The target is a DUF4158 domain-containing protein from Actinomycetes.

Target sequence, possibly one domain of the protein: MARTIDEDELIEHWSLAGAELTLLAGKRGPTKLACALLLKFHQRHGQFPRGRTDLPDDAVEFVAKVVKVPAADLALYSWEGRTFE

Starting nanobody, numbered sequentially along the chain: QVQLVESGGGLVQAGGSLRLSCAASRRYSNLNAMAWFRQAPGKEREFVAKINLLSGTTTYGDSVKGRFTISRDKGKNTVYLQMDSLKPEDTAVYYCAADLGDDIFTGEEDWMYWGQGTQVTVSS

Modelled complex:
């Protein structure tokens, strides 16, 4: 099995500050989940993910809990089809 | 790991008061909300009160409104539940809950972290 990200690392790098939650307040469902992941990935790496495979499964599950959107909804928001569609 | 520790439970006579506290084991800057739930024997876990740790906004369940007050220790991940005018119906295990999200819901499935609970018993 793949190694899990430590919970303290998840909280440090993948949780949302109050201002970040405010930025996402108008979004729902797959869009809210995707935007949260893009924000935190960009903060950590200085660039956006190239696609879903750049996003660790543990991070997706964690952020899904934070924004109250099922993690499976991310499939409805493909990085390859994002914004260019 | 976010660990929540409740204290202040006990036995009290009807009409009395009790104060519960709940502290996170350490401070987390992105812990955005805390709440109290309760569960009486044979019943589902019931929302009691919640507080947004950023704004201070509070919400109460209908059965406790006007009698219970949730508050926080500003700058810390510690909340209190002041319980006044206690009734035998308030007898339950009281659970502290905490969450990292901005969506402050009253359902137990919406809260990420839970304490082990503290017993409150109100005798008639």
């Amino acid at each position: 099995m793949a190694r899990t990200i430590d919970e303290d690392e998840l909280i440090e790098h993948w949780s949302l500050a109050g201002a970040e939650l405010t930025l996402l307040a108008g979004k729902r469902g797959p869009t809210k989940l995707a935007c949260a992941l893009l924000l935190k990935f960009h903060q950590r790496h200085g660039q956006f993910p190239r696609g879903r495979t750049d996003l660790p499964d543990d991070a997706v599950e964690f952020v899904a809990k934070v924004v109250k959107v099922p993690a499976a909804d991310l499939a409805l928001y493909s990085w390859e089809g994002r914004t260019f569609e | 790991q976010v660990q929540l520790v409740e204290s202040g439970g006990g036995l009290v006579q009807a009409g009395g008061s009790l104060r519960l506290s709940c502290a996170a084991s350490r401070r987390y800057s992105n812990l955005n909300a805390m709440a109290w739930f309760r569960q009486a024997p044979g019943k589902e876990r019931e929302f009691v009160a919640k507080i947004n740790l950023l704004s201070g906004t509070t919400t109460y369940g209908d059965s406790v409104k006007g009698r219970f007050t949730i508050s926080r220790d500003k700058g810390k991940n510690t909340v209190y539940l002041q319980m006044d005018s206690l009734k035998p119906e308030d007898t339950a295990v009281y659970y502290c809950a905490a969450d990292l999200g901005d969506d402050i819901f009253t359902g137990e499935e919406d809260w990420m972290y839970w304490g082990q609970g503290t017993q409150v018993t109100v005798s008639s």

All structures and outcomes here are computed predictions, and no binding has been measured.

The first design, R26Y+N30T+D102E, is predicted to destabilize the complex. The binder's Arg26 trades a salt bridge with target Asp8 for tyrosine packing against Ile11, and Thr30 loses Asn30's hydrogen bond to target Ser15. Glu102 keeps the aspartate's contacts with target Leu21 and Lys32, so suspicion falls on the two CDR1 substitutions. The starting nanobody remains the incumbent, the best design so far and the basis for the next.

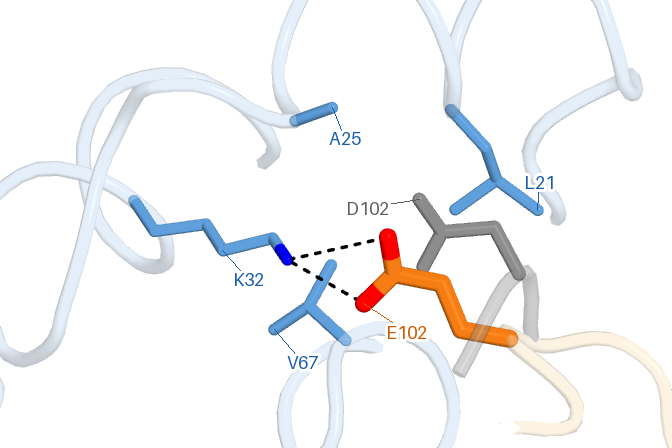
D102E near target Leu21 and Lys32, with the old side chain gray, the new one orange and target residues blue. Each close-up shows one of several predicted models, with close polar atoms joined by dashes; the text goes by what most predictions agree on, which may be fewer bonds.

With Y28W+F105E+M112Y, predicted binding is reduced. The original side chains all rest on the target: Tyr28 on Ile11, Phe105 on Lys68, and Met112 on Phe62, Lys65 and Val66. The variant cannot be placed reliably, so the harm cannot be traced to any one substitution.

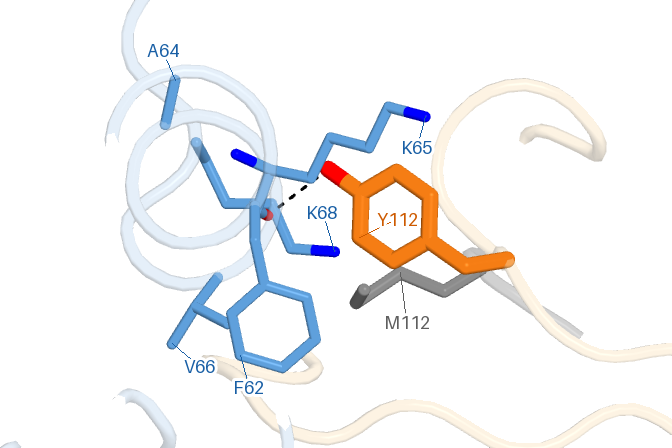
M112Y near target Phe62, Lys65 and Val66.

F105Y leaves predicted binding essentially unchanged. Either ring at this CDR3 position lies against target Lys68, and the added hydroxyl finds no partner. Phe105 stays.

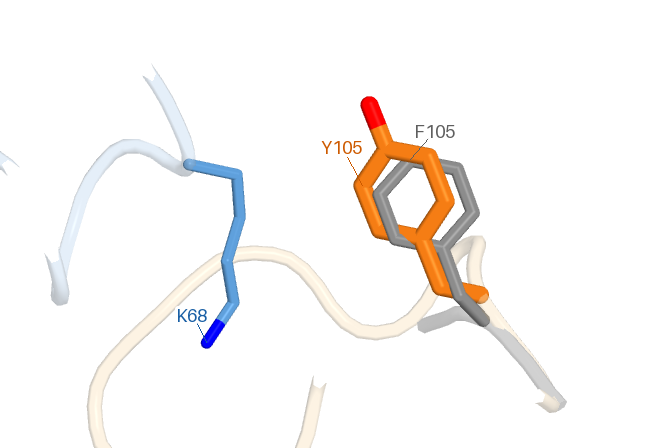
F105Y beside target Lys68.

D99S brings a predicted loss. In CDR3, Asp99 forms a salt bridge with target Lys68, which the short, neutral serine hardly reaches. The binder's Met112 also loses contact with target Phe62, suggesting that the charge pair helps position the loop.

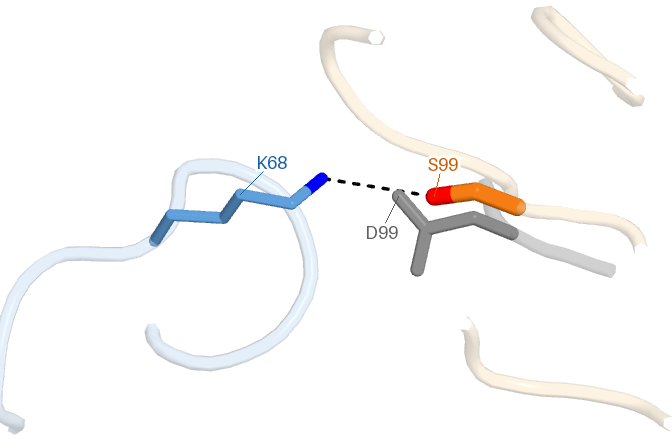
D99S beside target Lys68.

S29K is predicted to stabilize the complex. Ser29 in CDR1 has no lasting contact, whereas lysine reaches target Glu12, packing against it, hydrogen bonding to its backbone and forming a salt bridge. This pairing of opposite charges apparently outweighs the lost contact between binder Asn32 and target Leu21. The design becomes the incumbent.

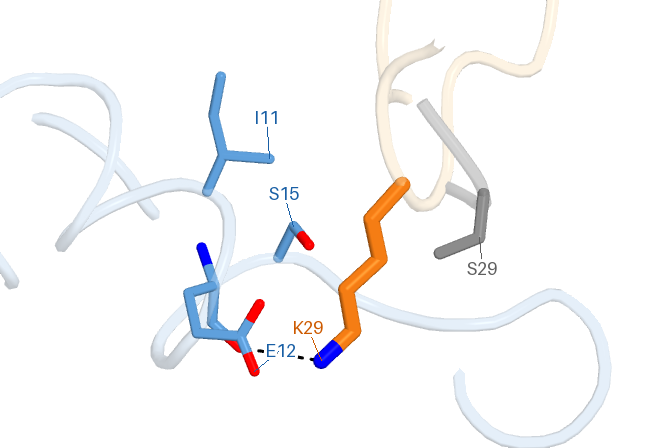
S29K near target Ile11, Glu12 and Ser15.

Computed binding goes down sharply with Y113N. Tyr113 in CDR3 both packs against target Glu7 and hydrogen bonds to it. Asparagine is probably too short to do the same, although the variant yields no dependable arrangement to inspect.

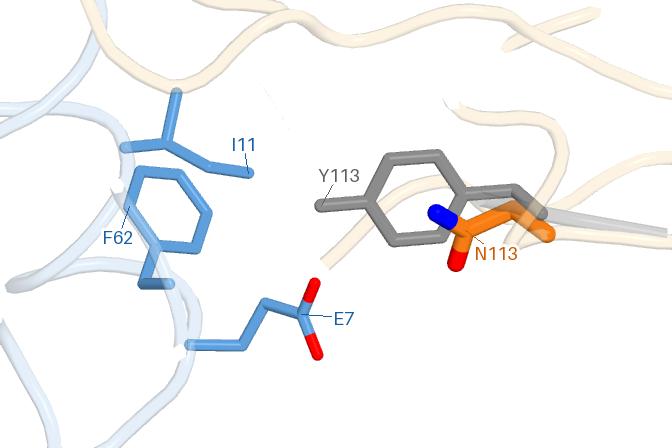
Y113N laid onto the incumbent's pose, near target Glu7, Ile11 and Phe62.

M112F is predicted to be damaging. Like methionine, phenylalanine at this CDR3 position contacts target Phe62, Lys65 and Val66. Elsewhere, binder Asn30 and Asp102 gain hydrogen bonds to the target backbone, but binder Leu100 loses its contact with target Val66. The rigid ring may fit this patch less well than a flexible chain, though the contacts do not settle the matter.

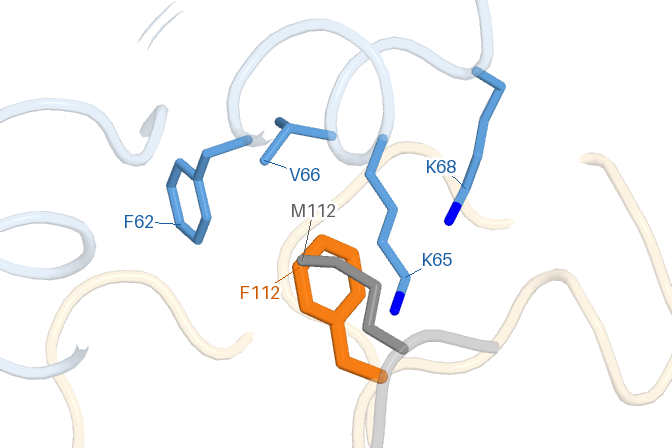
M112F near target Phe62, Lys65 and Val66.

Y28H+F105K is predicted to be tolerated, with no clear change. His28 gives up the packing against target Ile11 and Lys105 that against target Lys68, while Leu54 in the binder's CDR2 comes to touch target Gly18. Neither aromatic contact seems essential, unless the new one compensates. The incumbent is retained.

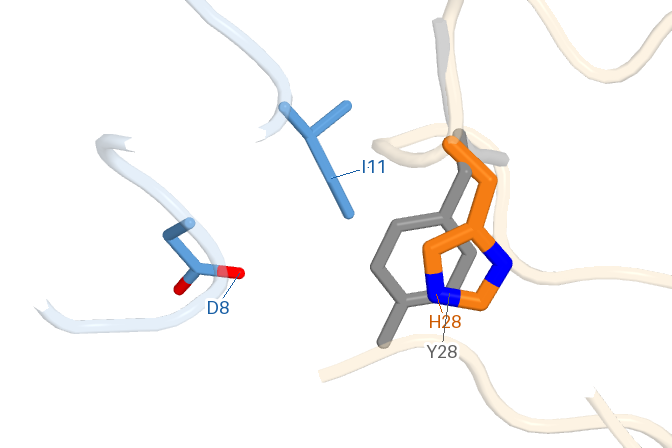
Y28H near target Asp8 and Ile11.

D102Y causes a large predicted loss. Asp102 in CDR3 forms a salt bridge with target Lys32, and tyrosine removes the charge while adding bulk. Either could be responsible, since no trustworthy structure of the complex emerges.

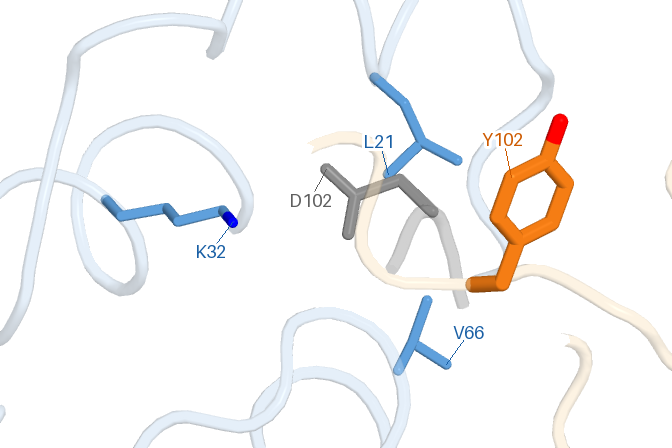
D102Y near target Leu21, Lys32 and Val66.

For R26L+N30Y, computed binding goes down. Leu26 cannot form arginine's salt bridge with target Asp8. Tyr30 lies against target Ile11, abandoning Asn30's hydrogen bond to Ser15 and its packing along Ser15, Leu16 and Ala17. The binder's neighboring Lys29 also loses its hydrogen bond and salt bridge to target Glu12, so the disturbance seems to spread through CDR1.

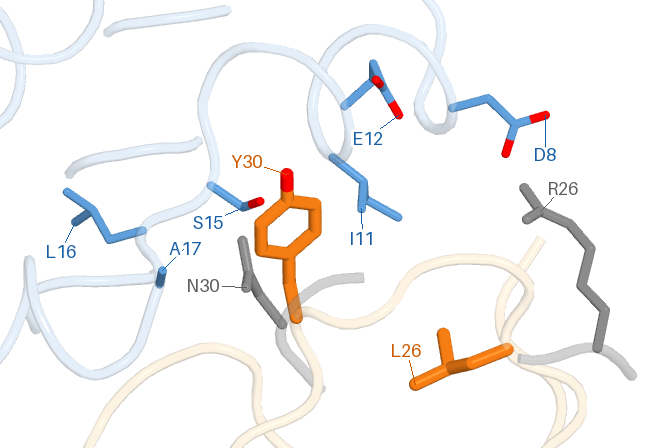
R26L+N30Y near target Asp8, Ile11, Glu12 and Ser15.

N30V is predicted to destabilize the complex severely. Valine still touches target Ser15, but its side chain cannot hydrogen bond and no longer contacts Leu16 or Ala17. The salt bridge from binder Lys29 to target Glu12 disappears too. Threonine, tyrosine and valine all lose the bond to Ser15, which suggests that the site needs asparagine's particular geometry as well as polarity.

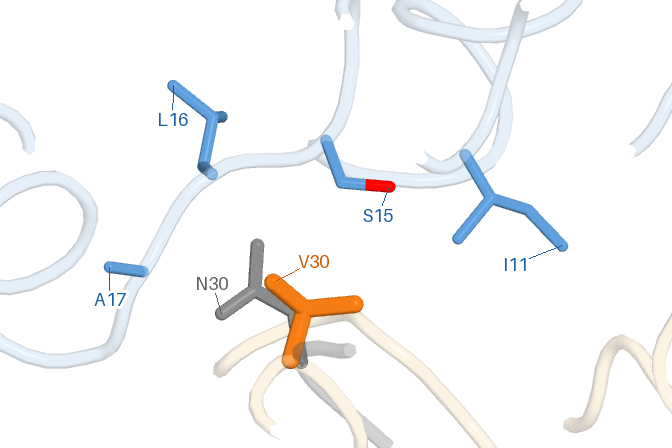
N30V near target Ser15, Leu16 and Ala17.

Predicted binding is greatly reduced by K29F+F105P+M112F. Phe29 exchanges lysine's interactions with target Glu12 for packing against Ile11, Pro105 loses touch with target Lys68, and Phe112 keeps methionine's partners. The salt bridges from binder Arg26 and Asp102 also vanish. New packing against target Leu21 and Gly18 appears a poor replacement for the charge pairs, though no single substitution can take all the blame.

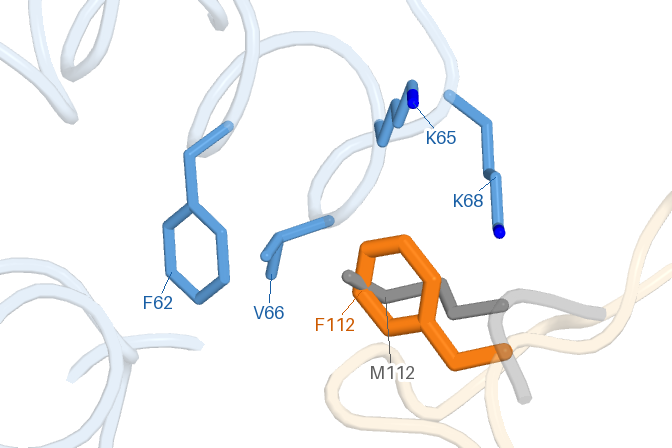
M112F with target Phe62, Lys65, Val66 and Lys68.

L100F gives a predicted gain. Leu100 in CDR3 contacts target Phe62 and Val66, whereas the larger phenylalanine reaches target Ile11. The backbone of binder Val2, in the framework, also gains a hydrogen bond to target Glu7. The ring plausibly fills this hydrophobic region better, and Phe100 joins Lys29 in the incumbent.

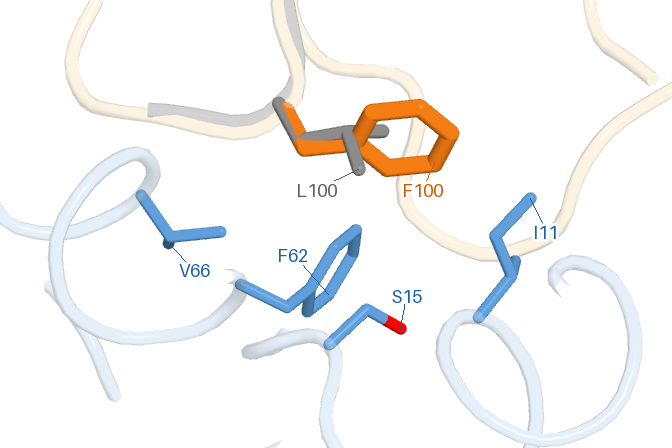
L100F among target Ile11, Ser15, Phe62 and Val66.

N32Q+E108P is predicted to be advantageous. Asn32 in CDR1 has no persistent contact in the incumbent, but glutamine, one methylene longer, hydrogen bonds to the backbone of target Leu16 and packs against Leu21. Binder Asn30 adds a hydrogen bond to the backbone of target Ser15. Position 108 in CDR3 has no stable contact before or after, so Gln32 is the likelier contributor, although proline could help by stiffening its loop. Both are carried forward.

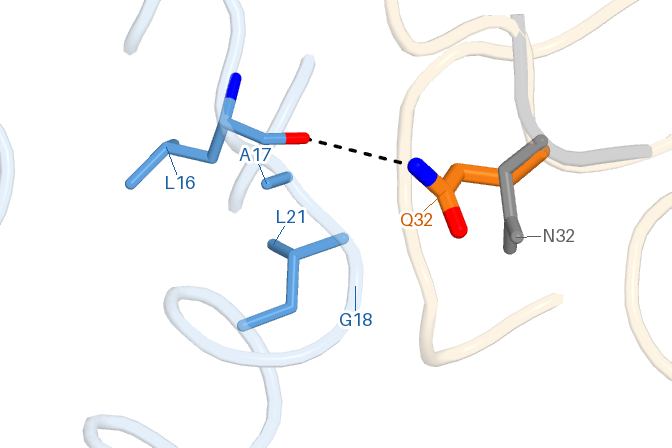
N32Q near target Leu16 and Leu21.

L54Q+F100P+F105W is predicted to be highly damaging. In the incumbent, Leu54 has no regular partner, Phe100 rests on target Ile11, and Phe105 on target Lys68. Proline removes the ring at position 100 and may distort CDR3, but with three substitutions and no reliable placement of the variant, this remains conjecture.

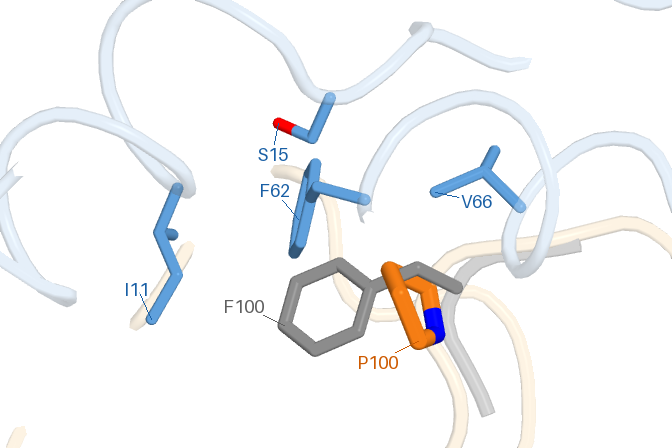
F100P among target Ile11, Ser15, Phe62 and Val66.

When F105Y is made on the current incumbent, predicted binding stays about the same. Tyrosine again simply reproduces phenylalanine's packing against target Lys68, and the design is set aside.

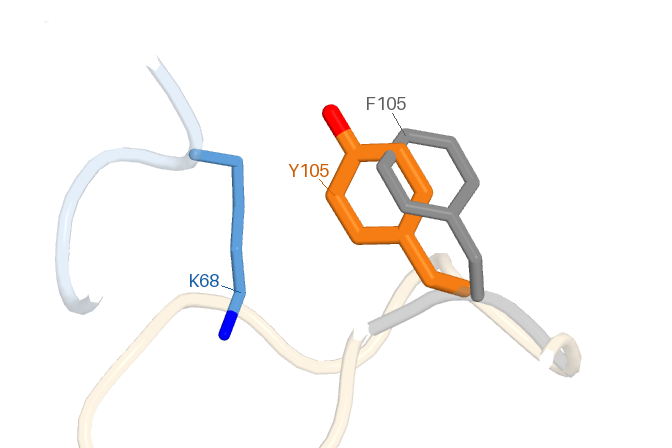
F105Y with target Lys68.

With A33I+L54F+F105Y, computed binding goes up. Positions 33 in CDR1 and 54 in CDR2 make no sustained target contact before or after, and Tyr105 no longer rests on target Lys68. Binder Phe100, however, gains packing against target Ser15 and Val66. The substitutions may act indirectly by adjusting how the loops sit, though their separate roles are unknown. All three are kept.

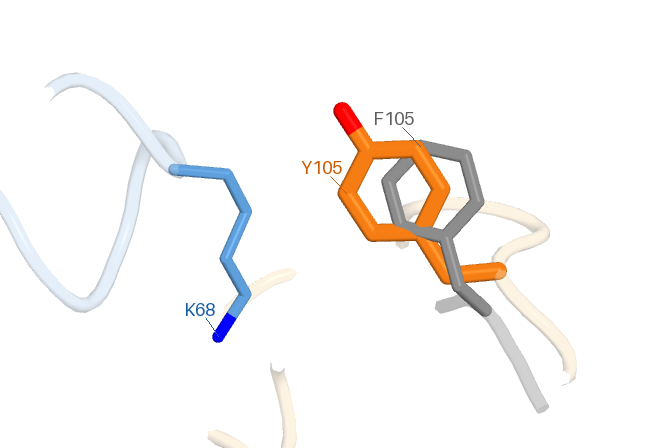
F105Y and target Lys68.

This last design is the best overall. It carries S29K+N32Q+A33I+L54F+L100F+F105Y+E108P, its interface is modelled with confidence, and its predicted binding is greatly improved over the starting nanobody's.

Final sequence: QVQLVESGGGLVQAGGSLRLSCAASRRYKNLQIMAWFRQAPGKEREFVAKINLFSGTTTYGDSVKGRFTISRDKGKNTVYLQMDSLKPEDTAVYYCAADFGDDIYTGPEDWMYWGQGTQVTVSS

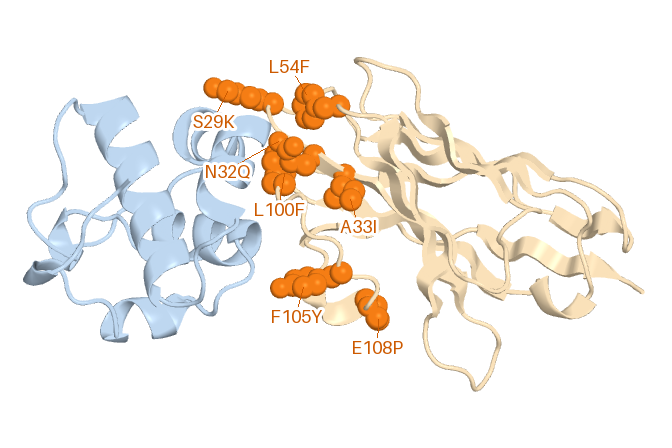
The final complex, with the target pale blue, the binder pale orange and side chains that differ from the start as orange spheres.

Against this target, the predictions favor hydrophobic packing supported by well-matched polar groups. The binder's Phe100 and flexible Met112 together cover target Ile11, Phe62, Lys65 and Val66, while binder Tyr113 offers a ring and a hydrogen bond to target Glu7. In CDR1, the favored residues are positive Arg26 and Lys29 opposite target Asp8 and Glu12, and the amides Asn30 and Gln32 along the target loop at Ser15 and Leu16. In CDR3, they are negative Asp99, opposite target Lys68, and Asp102, although in the final model the latter packs against target Leu21 without its earlier salt bridge to Lys32. Binder positions 28 and 105 appear more permissive. The predictions argue against trading charge pairs for hydrophobic contacts, replacing Asn30, shortening Tyr113, putting aromatic rings at binder positions 102 or 112 and, less certainly, placing proline at 100.